# Designing a nanobody against ribosomal protein mL53

The target is large ribosomal subunit protein mL53 from Decapoda.

Target sequence: MALPFLYHGAITRSAGIFSALAKQCSLLSLKPVKKIEFTFDPFAENAVVVRNALDYFHQGKVRDTNPNCVVKTTIVNDRSESTILVKLVDDKKILFKANNLSTLDILVQYNHLVSSKAKAEESADIAKPKLTKSQKKR

Starting nanobody, numbered sequentially along its chain: QVQLVESGGGLVQAGGSLRLSCAASGSTLRIYDMGWYRQAPGKQRDFLAVIMPRELPFYADSVKGRFTISRDNAKNTAYLQMNSLKVEDTAVYYCAAKFTYSDTGAYWGQGTQVTVSS

Here is the predicted structure of the unmutated complex.
């Protein structure tokens, strides 16, 4: 069986792809998000990228960042490209199209474009209470 | 290789019920997304329901509330319970399976005919 080459070519195992995914998942935030929509045909060849992303966003830790965020899954049968549509609270939209992206690519870009806004907003919102806690020496 | 065989189809009067079975061999269904589709003559194959690991089932709007997808890992079988059947539910019903976490392609059964008479 000549499978080892295919595994190395498809996923860089020595780079710890699962560790990289875990790092990006720890950064995920839904705080600036009004609605996130996952659209895919689970039985089409290109769906696995969005299907895997859905699992990461479904984690309780991520959902707890914004319980009011609507998470919607839409199943299609038209062989259309799998997508993730992010609708922000300021009505801006970000669309991820999966055909040429890995799940890791999507998480990295999501954290850059979306989760970064939560960190900036969080710092401004809690400067008083968080600074007080930091001053209390643990 | 996963092989899927549907059964339980047949003729039923409108308002009636049928339970379709999808028996799998060649691998355990526990780690697969399992789905049901149907195709009426001259139409595209329509999505009905999917059950994925760690997710609640998803249903097409046309069958939500009437159809229930389930699986029995001990029998390596997926089911579609169809209630309140309508004439427009007449079609060949297909079971599908795909390994949840990699793009290995989907496996499809041969189909079972369901005919709903009024």
């Amino acid at each position: 069986m000549a499978l080892p080459f295919l595994y190395h070519g498809a996923i860089t195992r020595s780079a710890g792809i699962f560790s990289a995914l875990a790092k990006q998942c720890s950064l995920l935030s839904l705080k600036p998000v009004k609605k996130i929509e996952f659209t895919f045909d689970p039985f089409a060849e290109n769906a696995v990228v969005v299907r895997n992303a859905l699992d990461y966003f479904h984690q309780g830790k991520v959902r707890d960042t914004n319980p009011n965020c609507v998470v919607k899954t839409t199943i299609v049968n038209d062989r259309s490209e799998s997508t993730i549509l992010v609708k922000l609270v300021d009505d801006k939209k970000i669309l991820f199209k999966a055909n040429n992206l890995s799940t890791l690519d999507i998480l990295v870009q999501y954290n850059h474009l979306v989760s970064s806004k939560a960190k900036a907003e969080e710092s401004a919102d809690i400067a008083k209470p968080k600074l007080t806690k930091s001053q209390k020496k643990r | 290789q996963v092989q899927l065989v549907e059964s339980g189809g047949g003729l039923v009067q409108a308002g009636g019920s049928l339970r379709l079975s999808c028996a799998a061999s060649g691998s355990t269904l526990r780690i697969y997304d399992m789905g049901w589709y149907r195709q009426a003559p001259g139409k595209q194959r329509d999505f009905l329901a999917v059950i994925m690991p760690r997710e609640l089932p998803f249903y097409a709007d046309s069958v939500k509330g009437r159809f229930t997808i389930s699986r029995d890992n001990a029998k390596n079988t997926a089911y579609l319970q169809m209630n309140s059947l309508k004439v427009e539910d007449t079609a060949v019903y297909y079971c599908a399976a795909k390994f949840t976490y990699s793009d290995t392609g989907a496996y499809w059964g041969q189909g079972t005919q369901v005919t709903v008479s009024s």

Every structure and outcome here is a computed prediction, not a measurement.

## The nanobody's binding loops

Where does a nanobody with valine in place of Phe58 stand against the starting design? Ahead, in predicted binding. The start has no reliably modelled position on the target, whereas Val58, in CDR2, rests against target strand residues Thr73 and Ile75. A compact, branched side chain may fit this strand better than a ring. This design becomes the reference, the best so far, on which further edits are made.

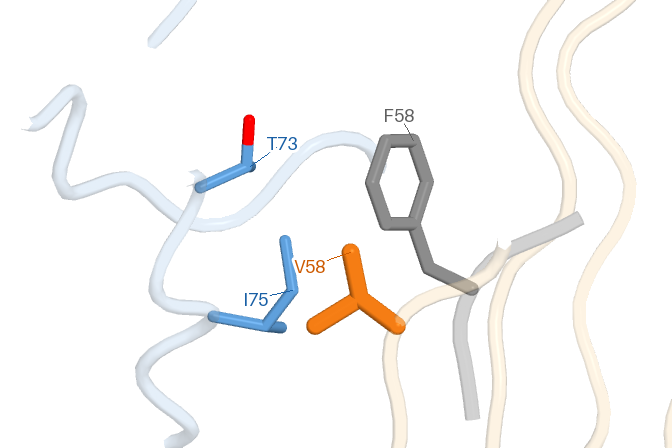
Valine in place of Phe58 beside target Thr73 and Ile75, with the old side chain gray, the new one orange and target residues blue. Throughout, dashed lines are the polar contacts of just the one model drawn; only those that persist from model to model count as bonds in the text.

Would leucine in place of Lys98, in CDR3, make a stronger or weaker binder? Much weaker, by prediction. Lys98 lies against target Phe43 and hydrogen-bonds to the backbone of target Ala44, while the variant cannot be placed with confidence. Leucine is hydrophobic like lysine's stem but lacks its amino group, which this target loop probably favors.

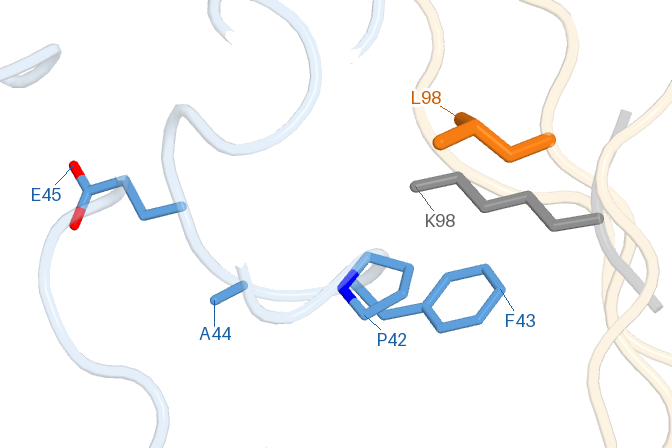
Leucine in place of Lys98, with target Pro42, Phe43, Ala44 and Glu45.

Should you prioritize a design with threonine in place of Arg54 and isoleucine in place of Ala106? No, predicted binding falls steeply. In the reference, Arg54 of CDR2 forms a salt bridge with target Asp55, and Ala106 of CDR3 touches target Phe43. The variant has no dependable docking position, and either edit could be responsible.

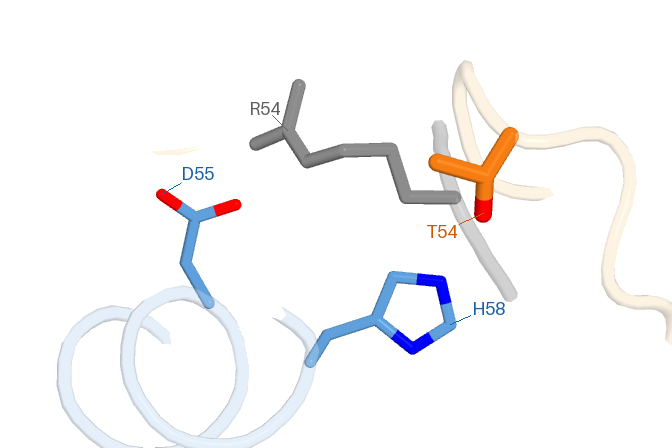
Threonine in place of Arg54, overlaid on the earlier design's pose near target Asp55 and His58.

Would a design with alanine in place of Met34 and tyrosine in place of Arg54 bind less well than the reference? No, it is predicted to bind better. Position 34, in CDR1, only grazes target Phe43 before and after. Position 54 trades its salt bridge for packing against His58 on the target's helix, a plausible partner for an aromatic ring.

Elsewhere, nanobody Tyr32 gains packing and a hydrogen bond with target Asp55, and nanobody Val50 meets target Pro42. The nanobody's Glu55 and Val58 stop packing against target Leu54 and Thr73, respectively, and its Lys98 loses the bond to target Ala44. Neither edit can take sole credit, and both carry forward.

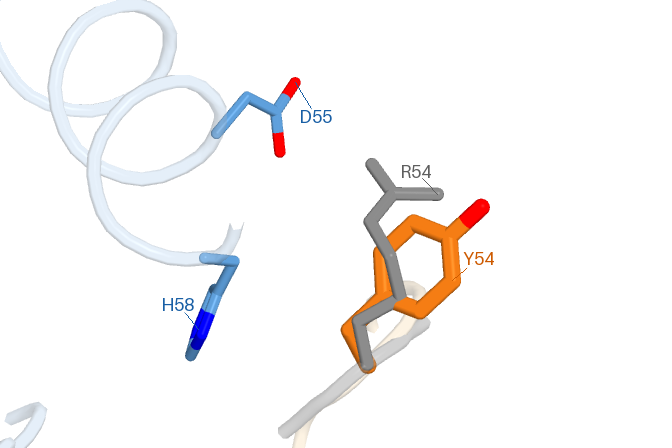
Tyrosine in place of Arg54, with target Asp55 and His58.

## CDR1 and the target's helix

Is threonine in place of Asp33 a gain, a loss or neutral for binding? A large predicted loss. Asp33, in CDR1, packs against target Phe43 and forms a salt bridge with target Arg51, reaching both loop and helix. The threonine variant finds no convincing placement, plausibly because a hydroxyl cannot replace the negative charge.

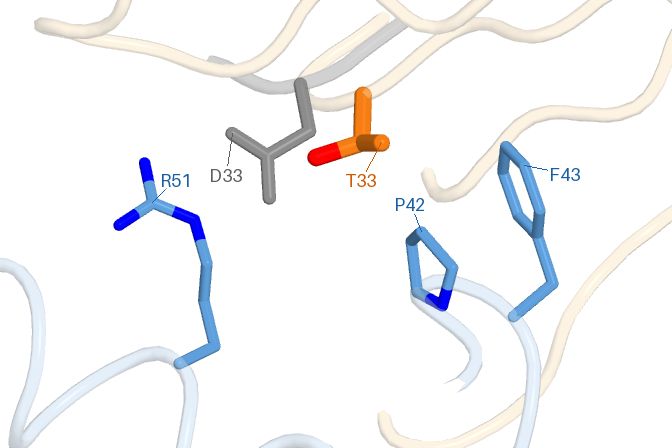
Threonine in place of Asp33, with target Pro42, Phe43 and Arg51.

Where does serine in place of Asp33 leave the nanobody relative to the reference? Far behind in modelled binding. No trustworthy complex emerges to replace the one holding target Phe43 and Arg51. Serine is small and unbranched, so threonine's branching is unlikely to be the whole explanation for the previous result.

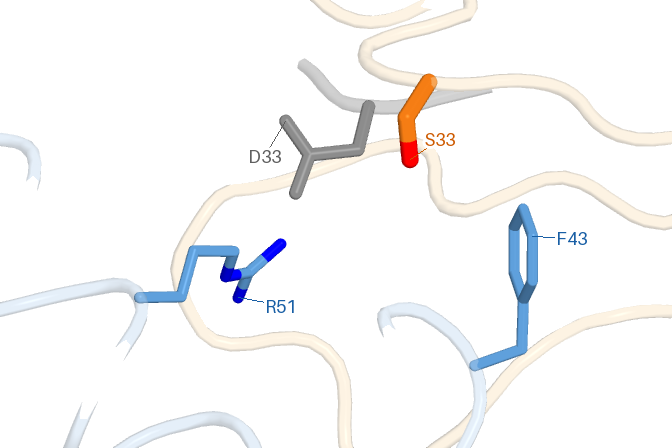
Serine in place of Asp33, with target Phe43 and Arg51.

With asparagine in place of Tyr32, would you expect a stronger or weaker binder? Neither, as the prediction is comparable to before. Tyr32, in CDR1, leans on target Arg51 and Asp55 and hydrogen-bonds to the latter, while asparagine merely brushes Arg51. The tyrosine's contacts seem dispensable, but with nothing gained, the reference keeps it.

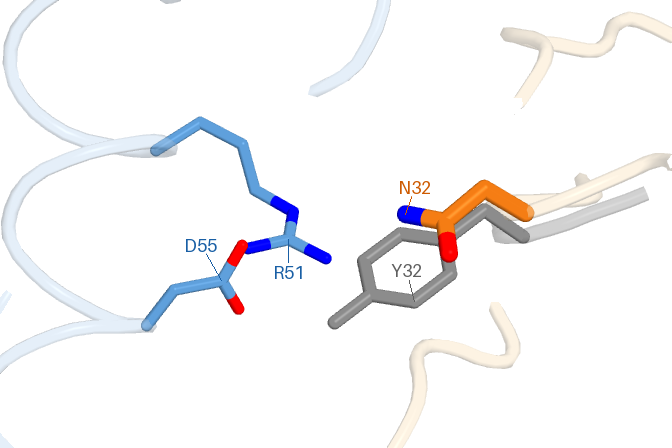
Asparagine in place of Tyr32, with target Arg51 and Asp55.

Does a design with glycine in place of Asp33 and tryptophan in place of Tyr54 deserve priority? No, expected binding drops sharply. The edits remove the partner of target Arg51 and enlarge the ring beside target His58, and the nanobody's placement becomes uncertain. Losing Asp33 could suffice, so this says little about tryptophan alone.

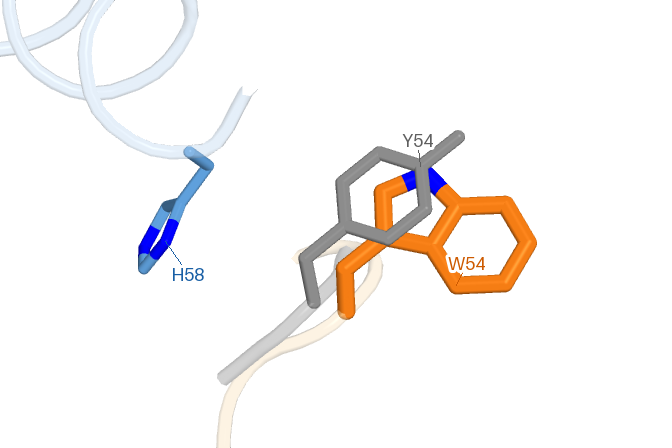
Tryptophan in place of Tyr54, overlaid on the earlier design's pose near target His58.

Would the nanobody bind less well with proline in place of Asp33? Yes, far less well in the prediction. Aspartate's contacts with target Phe43 and Arg51 give way to an unresolved arrangement. Proline may constrain the loop, but the missing charge is a simpler explanation that also covers threonine and serine.

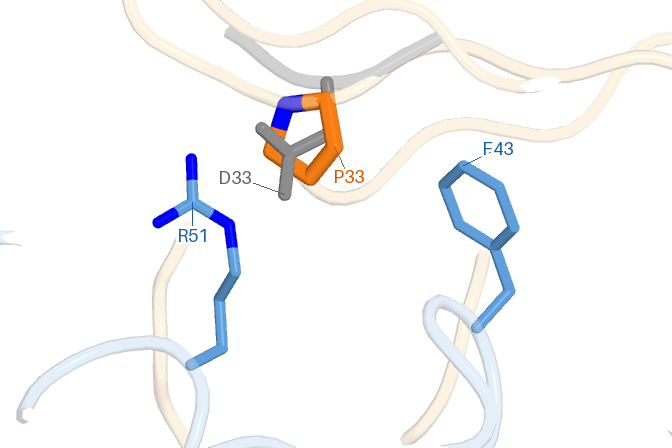
Proline in place of Asp33, overlaid on the earlier design's pose near target Phe43 and Arg51.

## The CDR3 edge and the contacts around target Phe43

Would you call proline in place of Asp103 a gain, a loss or neutral? A gain in predicted binding. Neither residue at this CDR3 position keeps a lasting contact with the target, so contacts do not explain the result. Proline might stiffen the loop, or removing a negative charge might help. Pro103 joins the reference.

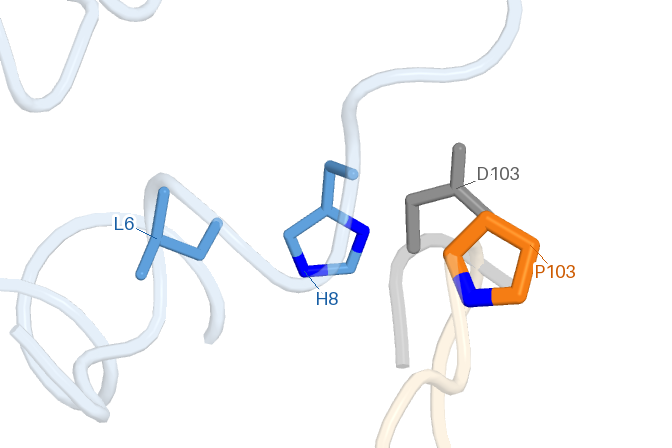
Proline in place of Asp103, with target Leu6 and His8.

How does phenylalanine in place of Asp33 compare with this new reference? Its computed binding is far behind. A ring could in principle stack with target Phe43 or Arg51, both of which aspartate contacts, yet no credible complex results. Hydrophobic bulk appears to be no substitute for the salt bridge.

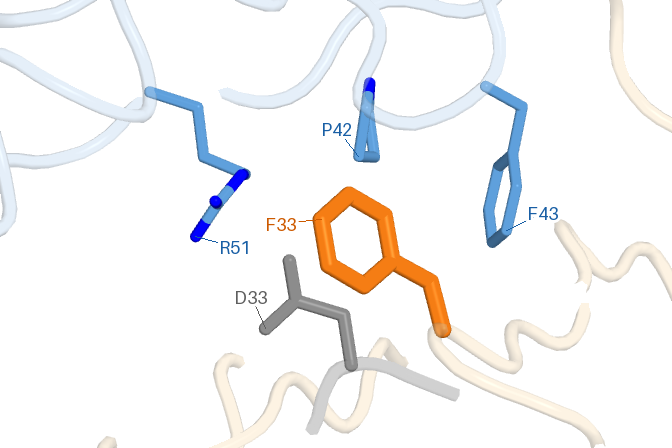
Phenylalanine in place of Asp33, with target Pro42, Phe43 and Arg51.

Does phenylalanine in place of Tyr101 strengthen or weaken binding? Neither, as it is predicted to stay about the same. Tyr101, in CDR3, sits against target Tyr7, while phenylalanine, lacking the hydroxyl, holds no consistent contact. That packing apparently contributes little, and the reference is unchanged.

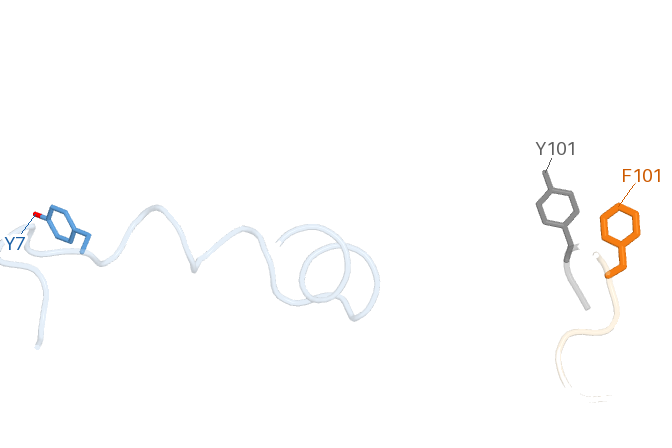
Phenylalanine in place of Tyr101, with target Tyr7.

Is alanine in place of Ser102 worth prioritizing? Yes, predicted binding rises. Ser102, in CDR3, only skims target His8, and alanine makes no persistent contact, so no new interaction accounts for the gain. Dropping the hydroxyl may influence the loop's shape. Ala102 is carried forward.

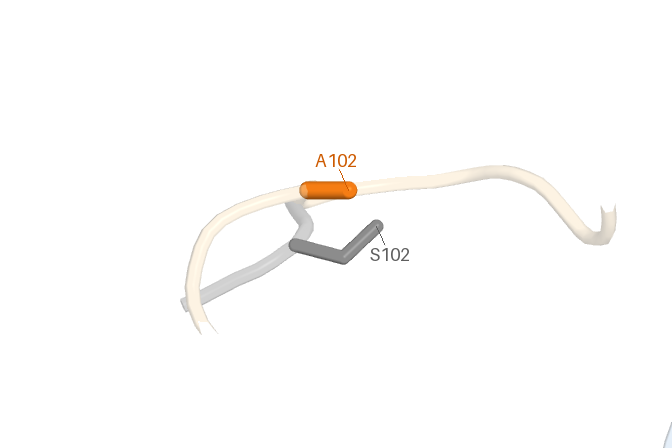
Alanine in place of Ser102, with no target residue near enough to draw.

Would isoleucine in place of Lys98, together with aspartate in place of Ala102, bind less well than the reference? Yes, the predicted loss is large. In the reference, Lys98 now hydrogen-bonds to the backbone of target Pro42. Isoleucine preserves the packing against target Phe43 but cannot make that bond, while position 102 has no stable contact either way. The lost bond is a reasonable suspect, though the added negative charge may also matter.

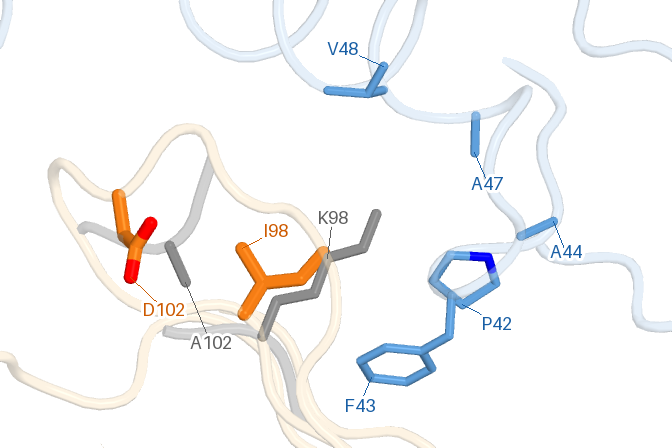
Isoleucine in place of Lys98 and aspartate in place of Ala102, with target Pro42, Phe43, Ala44, Ala47 and Val48.

Does glutamate in place of Pro103 count as a gain, a loss or neutral? A large loss in modelled binding. Neither residue engages the target steadily. Elsewhere, nanobody Thr104 gains packing with target Glu45, and nanobody Tyr32 loses its packing with target Asp55. These shifts do not clearly explain the drop, but both acids tried here trail proline, suggesting that charge or loop flexibility matters.

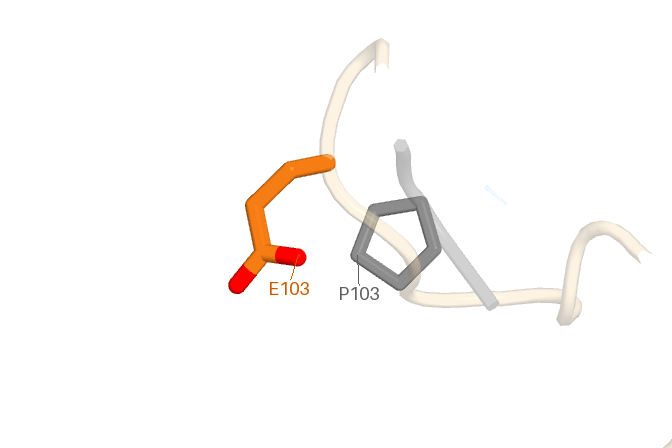
Glutamate in place of Pro103, with no target residue near enough to draw.

## The surface around target Arg51

Where does phenylalanine in place of Met52 stand against the reference? Behind, in predicted binding. Met52, in CDR2, nestles against target Phe40 and Arg51. Phenylalanine keeps both and also reaches target Pro42, Thr73 and Ile75. Touching more residues need not mean fitting better, and flexible methionine may suit this space more comfortably than a rigid ring.

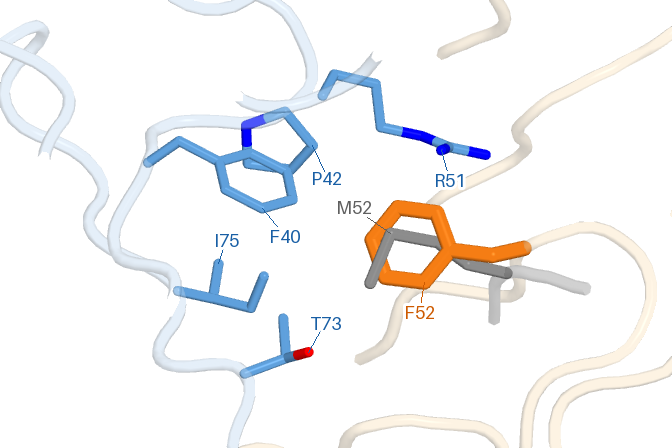
Phenylalanine in place of Met52, with target Phe40, Pro42, Arg51, Thr73 and Ile75.

Would threonine in place of Asp33 plus isoleucine in place of Lys98 give a stronger or weaker binder? A far weaker one, as computed. The new side chains can supply neither the salt bridge to target Arg51 nor lysine's bond to target Pro42, and the docking is unreliable. The threonine edit was already very costly alone, so isoleucine's share is unknown.

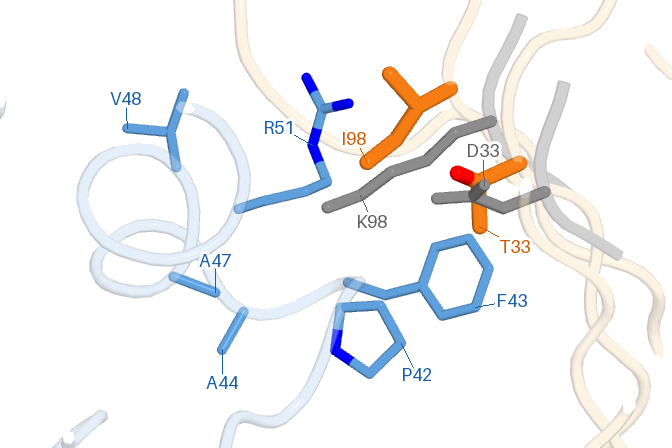
Threonine in place of Asp33 and isoleucine in place of Lys98, with target residues including Pro42, Phe43 and Arg51.

Should asparagine in place of Asp33 move up your list of designs to make? No, expected binding falls a long way. Asparagine nearly matches aspartate's shape and can form hydrogen bonds, yet the nanobody no longer has a well-defined position against target Phe43 and Arg51. This is the clearest suggestion that the charge itself matters.

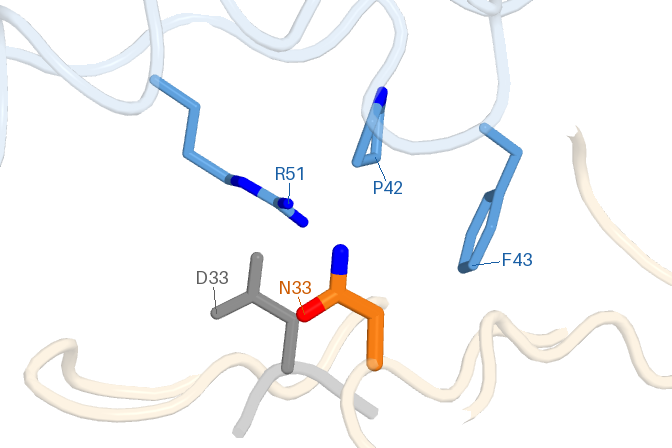
Asparagine in place of Asp33, with target Pro42, Phe43 and Arg51.

## The whole interface

The best design carries Ala34, Tyr54, Val58, Ala102 and Pro103. Its predicted binding is far better than the start's, and its interface is modelled with confidence.

Final sequence: QVQLVESGGGLVQAGGSLRLSCAASGSTLRIYDAGWYRQAPGKQRDFLAVIMPYELPVYADSVKGRFTISRDNAKNTAYLQMNSLKVEDTAVYYCAAKFTYAPTGAYWGQGTQVTVSS

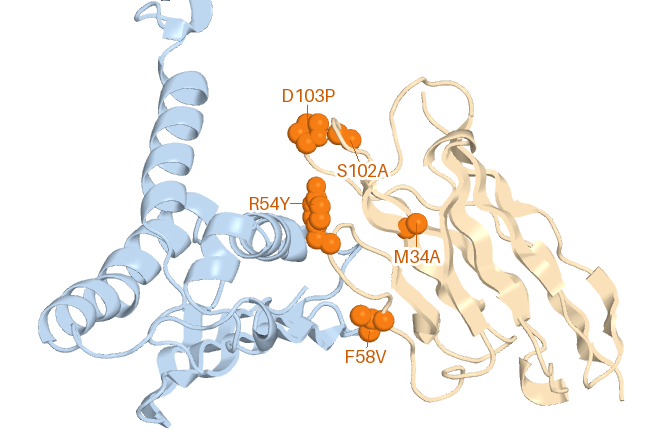
The final complex, with the target pale blue, the nanobody pale orange and side chains that differ from the start as orange spheres.

The predictions favor a binder that surrounds target Phe43, here with nanobody Asp33, Tyr37, Val50, Ala96, Lys98, Ala106 and Trp108. Above all, they favor aspartate at 33, paired with target Arg51, and lysine at 98, bonding to the target loop's backbone. Every design replacing either fares far worse.

Along the target's strand, they favor compact Val58 on the nanobody, which joins its Phe47 and Val50 against target Ile75. Toward the helix, they favor flexible nanobody Met52 and accommodate its aromatic Tyr54 against target His58, although that edit is only tested alongside Ala34. The nanobody's unedited Glu55 hydrogen-bonds to target His58 and Thr73, while its Tyr32 and Tyr101 each tolerate the replacement tried.

At the CDR3 edge, the predictions prefer alanine at 102 and proline at 103, even without steady contacts. They argue against acids at nanobody position 103, phenylalanine at 52 or 58, and giving up the charge at 33 or 98.